# Tuning a nanobody against a helical face of cgi121

This site on cgi121, an EKC/KEOPS complex subunit from *Schizosaccharomyces pombe*, posed a mixed chemical problem. Exposed hydrophobic side chains lay beside charged ones, so a binder had to cover the former without stranding the latter away from water or a polar partner.

Target sequence: MILPLFPETQVHVFVYENVSNCAAIHEQLISQNPIYDYAFLDAATILYKKQVYSAIIRALEDRRDEQMKTKTIHSEVILSLSPKTEISSAFRQFSMTKKSKNIVVVKIDSKLTEEEEFERLDKLVEGNRVEFSDEELQKLIDFKVLKKNYKLDPSTLENPLASILSSIALRGYS

Starting nanobody: QVQLVESGGGLVQAGGSLRLSCAASGRTFSSYAMAWFRRAPGKEREFVAAISWRGGSTFYTDSVKGRFTISRDHAKNTVSLQMNSLRPEDTAVYYCAAEPGYSLFDTASEYDHWGQGTRVTVSA

Predicted complex (target, then binder):
């Protein structure tokens, strides 16, 4: 996937359901194993493709402008999902944990085709790949978690996408 | 709901300049990516230019680079397209489009909100 604003940056996004080895992946992330250089997100927190792309774009803008708050572009994507500026809160709320069952995995600056990157990732993740689509994400979301993370109330539930994307866009400006 | 109203279209001679404006409704304007598309007679809408919700990122279709400039004014809730060195092939109806968040794709289907358009005619 090539984003028009960042035409030289190749991005891949994968969705896995029924992942059995999140604890093992989590240990590798803590160990900073370079083979695991992806953003691993808990799918229970992701409802829309545009939610993920908005966080990616914000992270890439902050990298371009030398305004990143975290050490890697992948950790910056995790921060960029959050409506708040606190790094630890963003990771607690959006990162895959040992208890996660479904995940969204982001690779930025890939040198590989989607299929080649998938072949690498599929060796690391013990789960079933599904399409990165709003239809599949809707099956994996936890609406209680979503409402809490973005402080959605009954008035915003009619159009949660706009409220979520505004939260990502306006973080630090409101 | 976001409402968009374009203005500034008209007739201009080749080599001339024109400035289009798009007035956007509401305080949510600052969280929307904005774009200009155009439709020439007998053709599909094509991407012209886009600007990010923070206003710091812009991009253009190749045929207008160096001639057109997109900008936004958050205080007035407007986005503008300054069109210089106009050519007859720039003749089209120009549409303002908006998408919540980031949507800087050059594909019309990614944009949820559209204005009614303003006609630009460039005579030889």
């Amino acid at each position: 996937m090539i984003l028009p604003l960042f035409p030289e940056t190749q991005v891949h996004v994968f969705v896995y359901e029924n992942v059995s080895n999140c604890a093992a992946i989590h240990e590798q992330l803590i160990s900073q194993n370079p083979i695991y250089d992806y953003a691993f997100l808990d799918a229970a927190t992701i409802l829309y493709k545009k939610q993920v792309y908005s966080a990616i774009i914000r992270a890439l803008e902050d990298r371009r402008d030398e305004q990143m708050k975290t050490k890697t572009i992948h950790s910056e994507v995790i921060l960029s999902l959050s409506p708040k500026t606190e790094i630890s809160s963003a990771f607690r709320q959006f990162s895959m944990t040992k208890k996660s069952k479904n995940i969204v995995v982001v690779k930025i600056d890939s040198k590989l085709t989607e299929e080649e990157e998938f072949e690498r990732l599929d060796k690391l993740v013990e789960g079933n790949r599904v399409e990165f689509s709003d239809e599949e994400l809707q099956k994996l979301i936890d609406f209680k978690v979503l409402k809490k993370n973005y402080k959605l109330d009954p008035s915003t539930l009619e159009n949660p996408l706009a409220s979520i994307l505004s939260s990502i866009a306006l973080r630090g400006y409101s | 709901q976001v409402q968009l109203v374009e203005s500034g279209g008209g007739l201009v001679q080749a080599g001339g300049s024109l400035r289009l404006s798009c007035a956007a409704s509401g305080r949510t304007f600052s969280s929307y990516a904005m774009a200009w598309f155009r439709r020439a007679p007998g053709k599909e809408r094509e991407f012209v230019a886009a600007i990010s919700w923070r206003g710091g990122s812009t991009f253009y279709t190749d045929s207008v680079k160096g001639r057109f400039t997109i900008s936004r004014d958050h205080a007035k809730n407007t986005v503008s397209l300054q069109m210089n060195s106009l050519r007859p092939e720039d003749t089209a109806v120009y549409y303002c489009a908006a998408e919540p968040g980031y949507s800087l794709f050059d594909t019309a289907s990614e944009y949820d909100h559209w204005g009614q358009g303003t006609r630009v005619t460039v005579s030889a």

All structures and binding outcomes here came from computation, not measurement. Each design was built on, and compared with, the best so far, called the reference. Numbering is sequential along each chain, not an antibody scheme, and all mutations are in the binder.

## S30T and S103A

According to the prediction, S30T with S103A made the binder no better or worse at holding the target. In CDR1, Thr30 only grazed the target's Leu170, as serine had. In CDR3, Ala103 gained packing against target Tyr53, but neighbouring Tyr102 came away from target Ser54 and Ile57. Gains and losses may have cancelled, and the reference stayed.

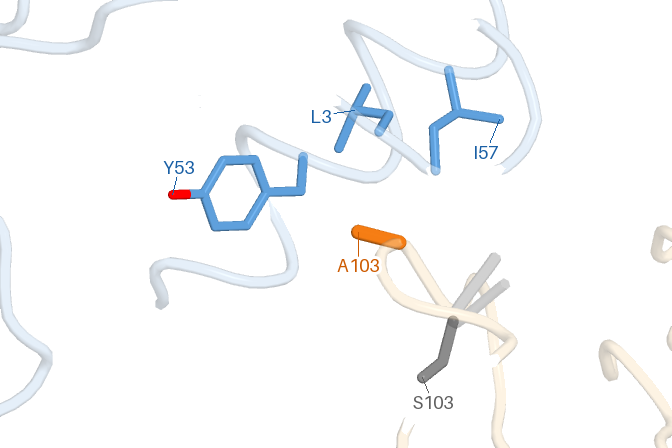
S103A beside target Leu3, Tyr53 and Ile57, with the old side chain gray, the new one orange and target residues blue. Throughout, dashed lines are the polar contacts of just the one model drawn; the text follows the consensus of the predictions, so the two can differ.

## Y32L and H113Y

The Y32L/H113Y variant's affinity was estimated to be probably lower than the reference's. Tyr32 in CDR1 had only brushed target Ala162, and His113 in CDR3 had no stable target partner. The variant could not be placed reliably, so contacts did not explain the result. Both mutations were dropped.

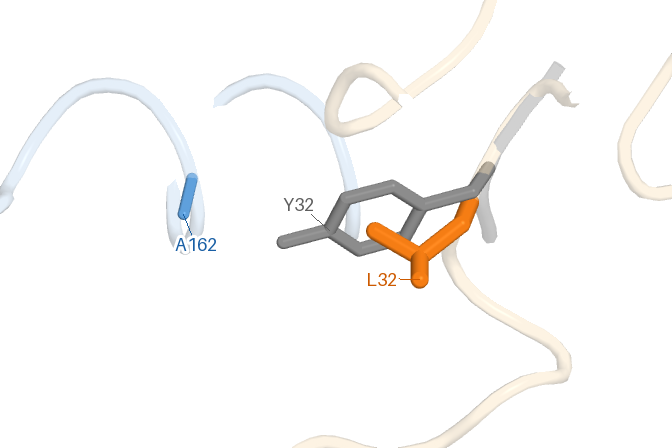
Y32L beside target Ala162.

## F105W and H113Y

For F105W with H113Y, the predicted call was little change in binding. Phe105 in CDR3 had rested against target Met1, Leu3 and Tyr53. Tryptophan kept those partners and added Pro4, while the binder's Tyr113 stayed out of contact. The patch apparently had room for a larger ring, but neither mutation was kept.

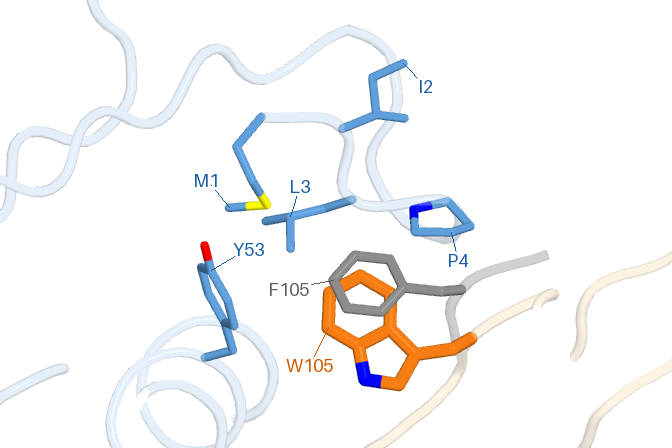
F105W among target Met1, Ile2, Leu3, Pro4 and Tyr53.

## F59W

Computed affinity following F59W probably decreased. Phe59 in CDR2 had lain against target Pro4 and Leu5, and tryptophan gave no trustworthy binding geometry. The bulkier indole may have fitted poorly against that loop, so phenylalanine stayed.

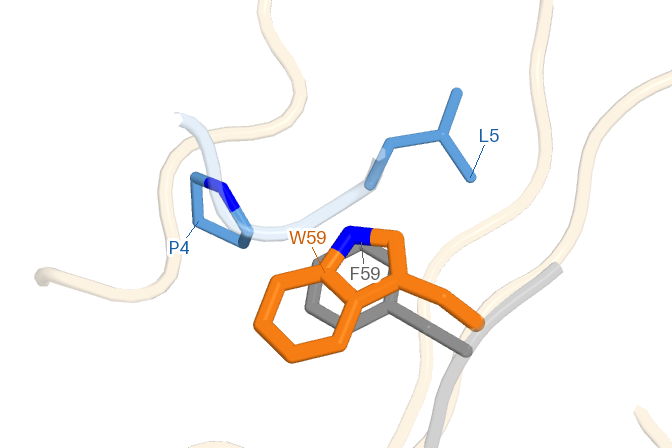
F59W beside target Pro4 and Leu5.

## S31G, G56S, S103A and F105Y

Together, S31G, G56S, S103A and F105Y were predicted to make the binder better at holding the target. Gly56 in CDR2 had merely skimmed target Arg64. Ser56 hydrogen-bonded to target Glu61 and made a backbone hydrogen bond with Arg64.

Meanwhile, Gly31 gave up serine's hydrogen bond to target Ser166, Tyr105 sat more loosely than phenylalanine, and Ala103 had no lasting contact. The new bonds at position 56 plausibly outweighed the losses, though no mutation was isolated. This became the reference.

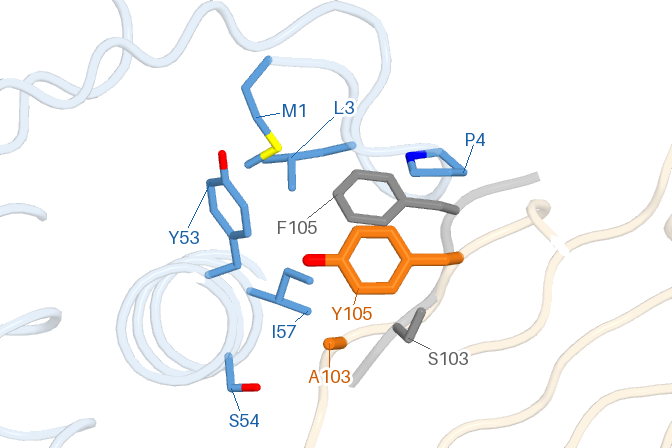
F105Y and S103A with target Met1, Leu3, Pro4, Tyr53, Ser54 and Ile57.

## S30K and L104I

The S30K/L104I variant's affinity was estimated to be far below the reference's. Ser30 had packed against target Leu170, while Leu104 in CDR3 had lightly touched target Pro4, Leu5 and Ile57. Isoleucine branches closer to the backbone and might have strained this version of the loop, but without a reliable model the cause remained open. The pair was discarded.

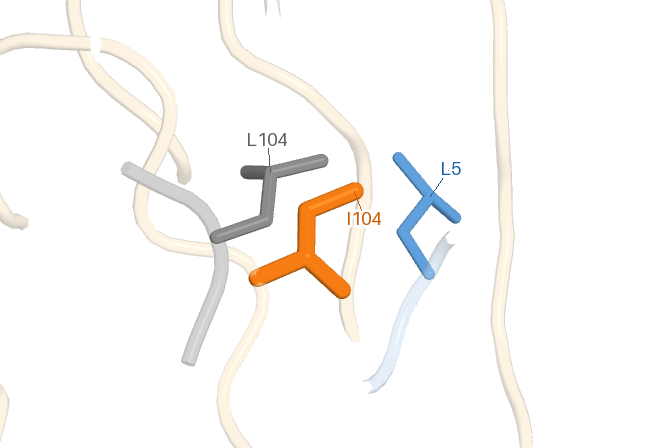
L104I beside target Leu5.

## L104I, D106N and H113Y

Next came L104I, D106N and H113Y, and the predicted call was greatly reduced binding. Asp106 in CDR3 had leaned on target Pro4, but the variant gave no dependable complex to compare. Sharing L104I with the previous design made isoleucine a suspect in this background, without proving it responsible. The reference stood.

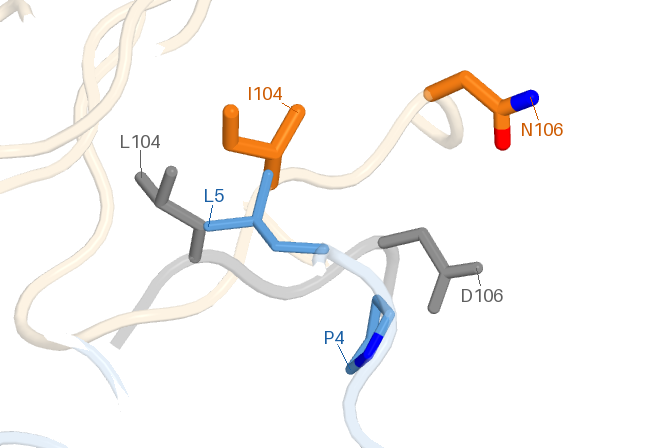
L104I and D106N near target Pro4 and Leu5.

## S30K, L104V and D106N

Modelled affinity following S30K, L104V and D106N was roughly maintained. Lys30 kept the packing on target Leu170 and hydrogen-bonded to the backbone of target Tyr173. Val104 settled against target Leu5, and Asn106 against target Pro4. Valine also branches near the backbone, so branching alone seemed insufficient to explain the preceding losses. Nothing was carried forward.

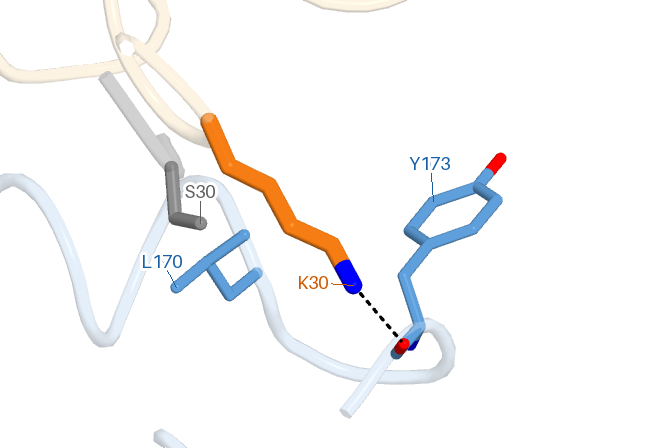
S30K with target Leu170 and Tyr173.

## Y105F and D106N

According to the prediction, Y105F with D106N improved the binder's hold. Without the hydroxyl, Phe105 again nestled against target Met1, Leu3 and Tyr53, and the binder's Leu104 gained packing on target Ile57. Asn106 removed a negative charge and only brushed target Pro4. Either closer hydrophobic packing or the charge change could have helped. Both mutations entered the reference.

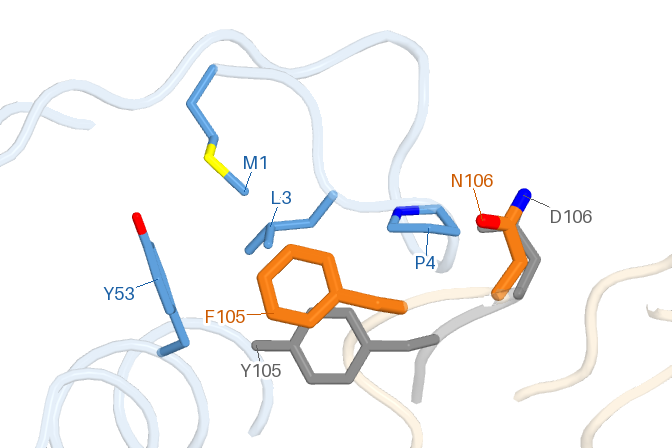
Y105F and D106N with target Met1, Leu3, Pro4 and Tyr53.

## S56G, N106D and H113Y

Affinity for the S56G/N106D/H113Y variant was estimated to be lower than the reference's. Gly56 lost the hydrogen bonds to target Glu61 and Arg64, Asp106 regained packing on target Pro4, and Tyr113 found no partner. This fitted a useful role for Ser56, although the restored charge could also have mattered. The reference was retained.

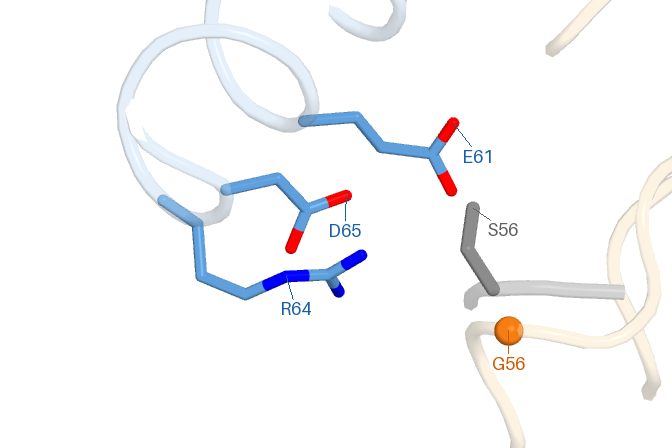
S56G near target Glu61, Arg64 and Asp65.

## A108P

For A108P, the predicted call was probably weaker binding. Neither residue at this CDR3 position steadily touched the target. Yet the binder's Arg54 lost its salt bridges to target Glu61 and Asp62, and Ser56 its bond to Glu61, despite some new packing elsewhere. Proline's restricted backbone may have shifted how the nanobody sat. Alanine stayed.

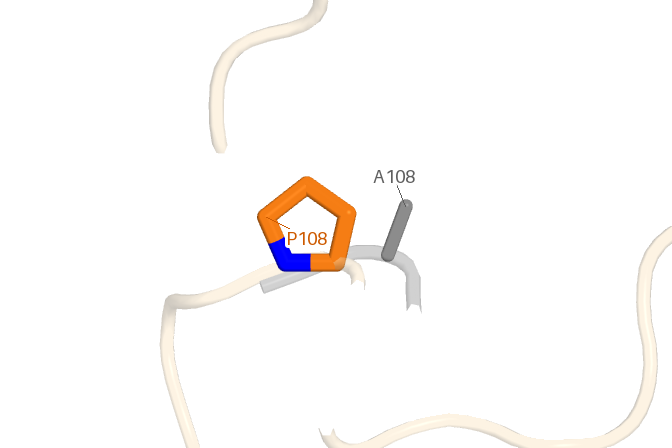
A108P, with no target residue close enough to draw.

## S30K, A50T and L104I

Predicted affinity following S30K, A50T and L104I increased greatly. Lys30 preserved packing on target Leu170. Thr50 in CDR2 just reached target Leu5, where alanine had made no steady contact. Ile104 kept leucine's contacts with target Lys50 and Tyr53, but not Ile57.

These modest changes did not explain so large a gain. S30K with L104I had fared badly earlier, so their effect apparently depended on Thr50, Phe105 or Asn106. This design became the reference.

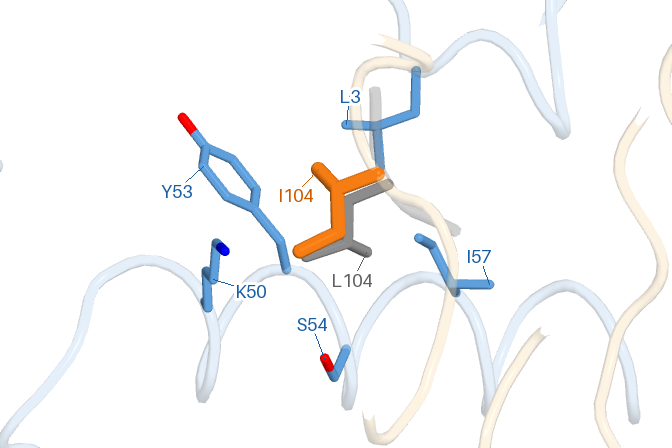
L104I among target Leu3, Lys50, Tyr53, Ser54 and Ile57.

## R27F, I104V and H113Y

R27F, I104V and H113Y were predicted to make the binder worse at holding the target. Binder positions 27, in CDR1, and 113 stayed off the interface, while Val104 still met target Lys50 and Tyr53. The smaller valine may have filled that space less well, but the binder's Arg54 also lost packing on target Glu61, leaving the cause uncertain. None was kept.

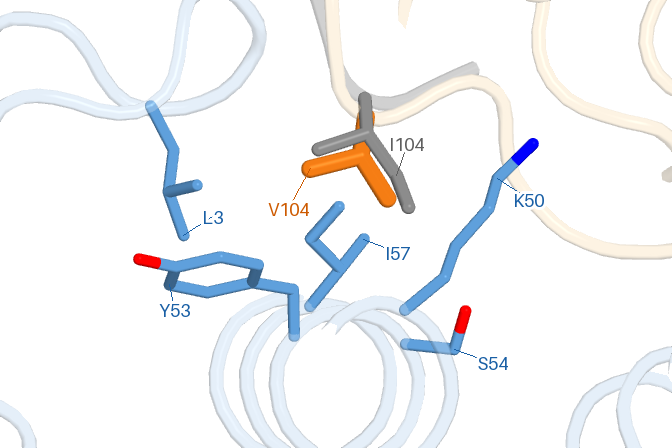
I104V among target Leu3, Lys50, Tyr53, Ser54 and Ile57.

## F105Y

The F105Y variant's affinity was estimated to be close to the reference's. Both rings lay against target Met1 and Tyr53, although the binder's Phe59 and Pro100 lost packing on target Leu5 and Leu165, respectively. The hydroxyl seemed tolerated here, a caution against crediting the earlier gain to Y105F alone. Phenylalanine stayed.

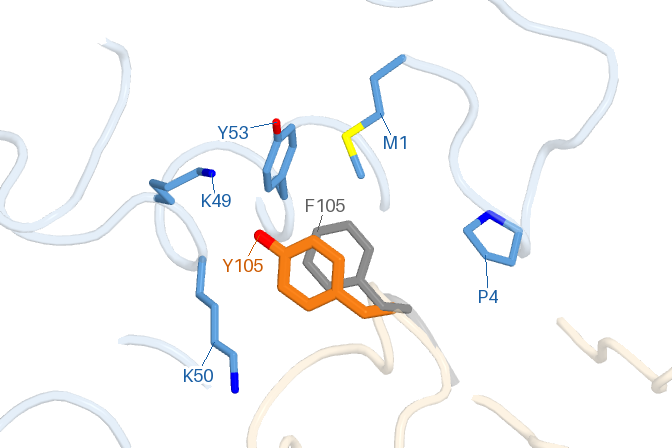
F105Y with target Met1, Pro4, Lys49, Lys50 and Tyr53.

## What the predictions favor

The best design carried S30K, S31G, A50T, G56S, S103A, L104I and D106N. Its interface was modelled confidently, and it was predicted to bind far better than the start.

Final sequence: QVQLVESGGGLVQAGGSLRLSCAASGRTFKGYAMAWFRRAPGKEREFVATISWRGSSTFYTDSVKGRFTISRDHAKNTVSLQMNSLRPEDTAVYYCAAEPGYAIFNTASEYDHWGQGTRVTVSA

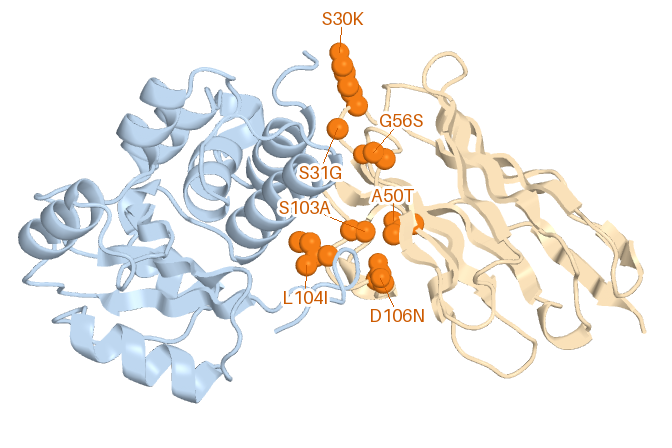
The final complex, with the target pale blue, the binder pale orange and side chains that differ from the start as orange spheres.

The predictions favor a polar CDR2 facing the target's charged helix. Small hydroxyl residues at binder positions 52, 56 and 57 hydrogen-bond with the cluster of target Glu61, Arg64 and Asp65, while Arg54 pairs with target Glu61 and Asp62. From CDR3, Tyr102 lies along that helix and also bonds to Glu61, and Glu99 pairs with target Lys50.

Around this core, they favor nonpolar packing: Phe59 on target Pro4 and Leu5, Ile104 and an aromatic residue at 105 around target Tyr53, Pro100 on target Ala162 and Leu165, and Trp53 and Lys30 on target Leu170. Ile104 is best kept with the residues that accompanied its gain, including Thr50 and Asn106. Tryptophan at 59 and proline at 108 are probably best avoided, and Tyr113 appeared in no improved design.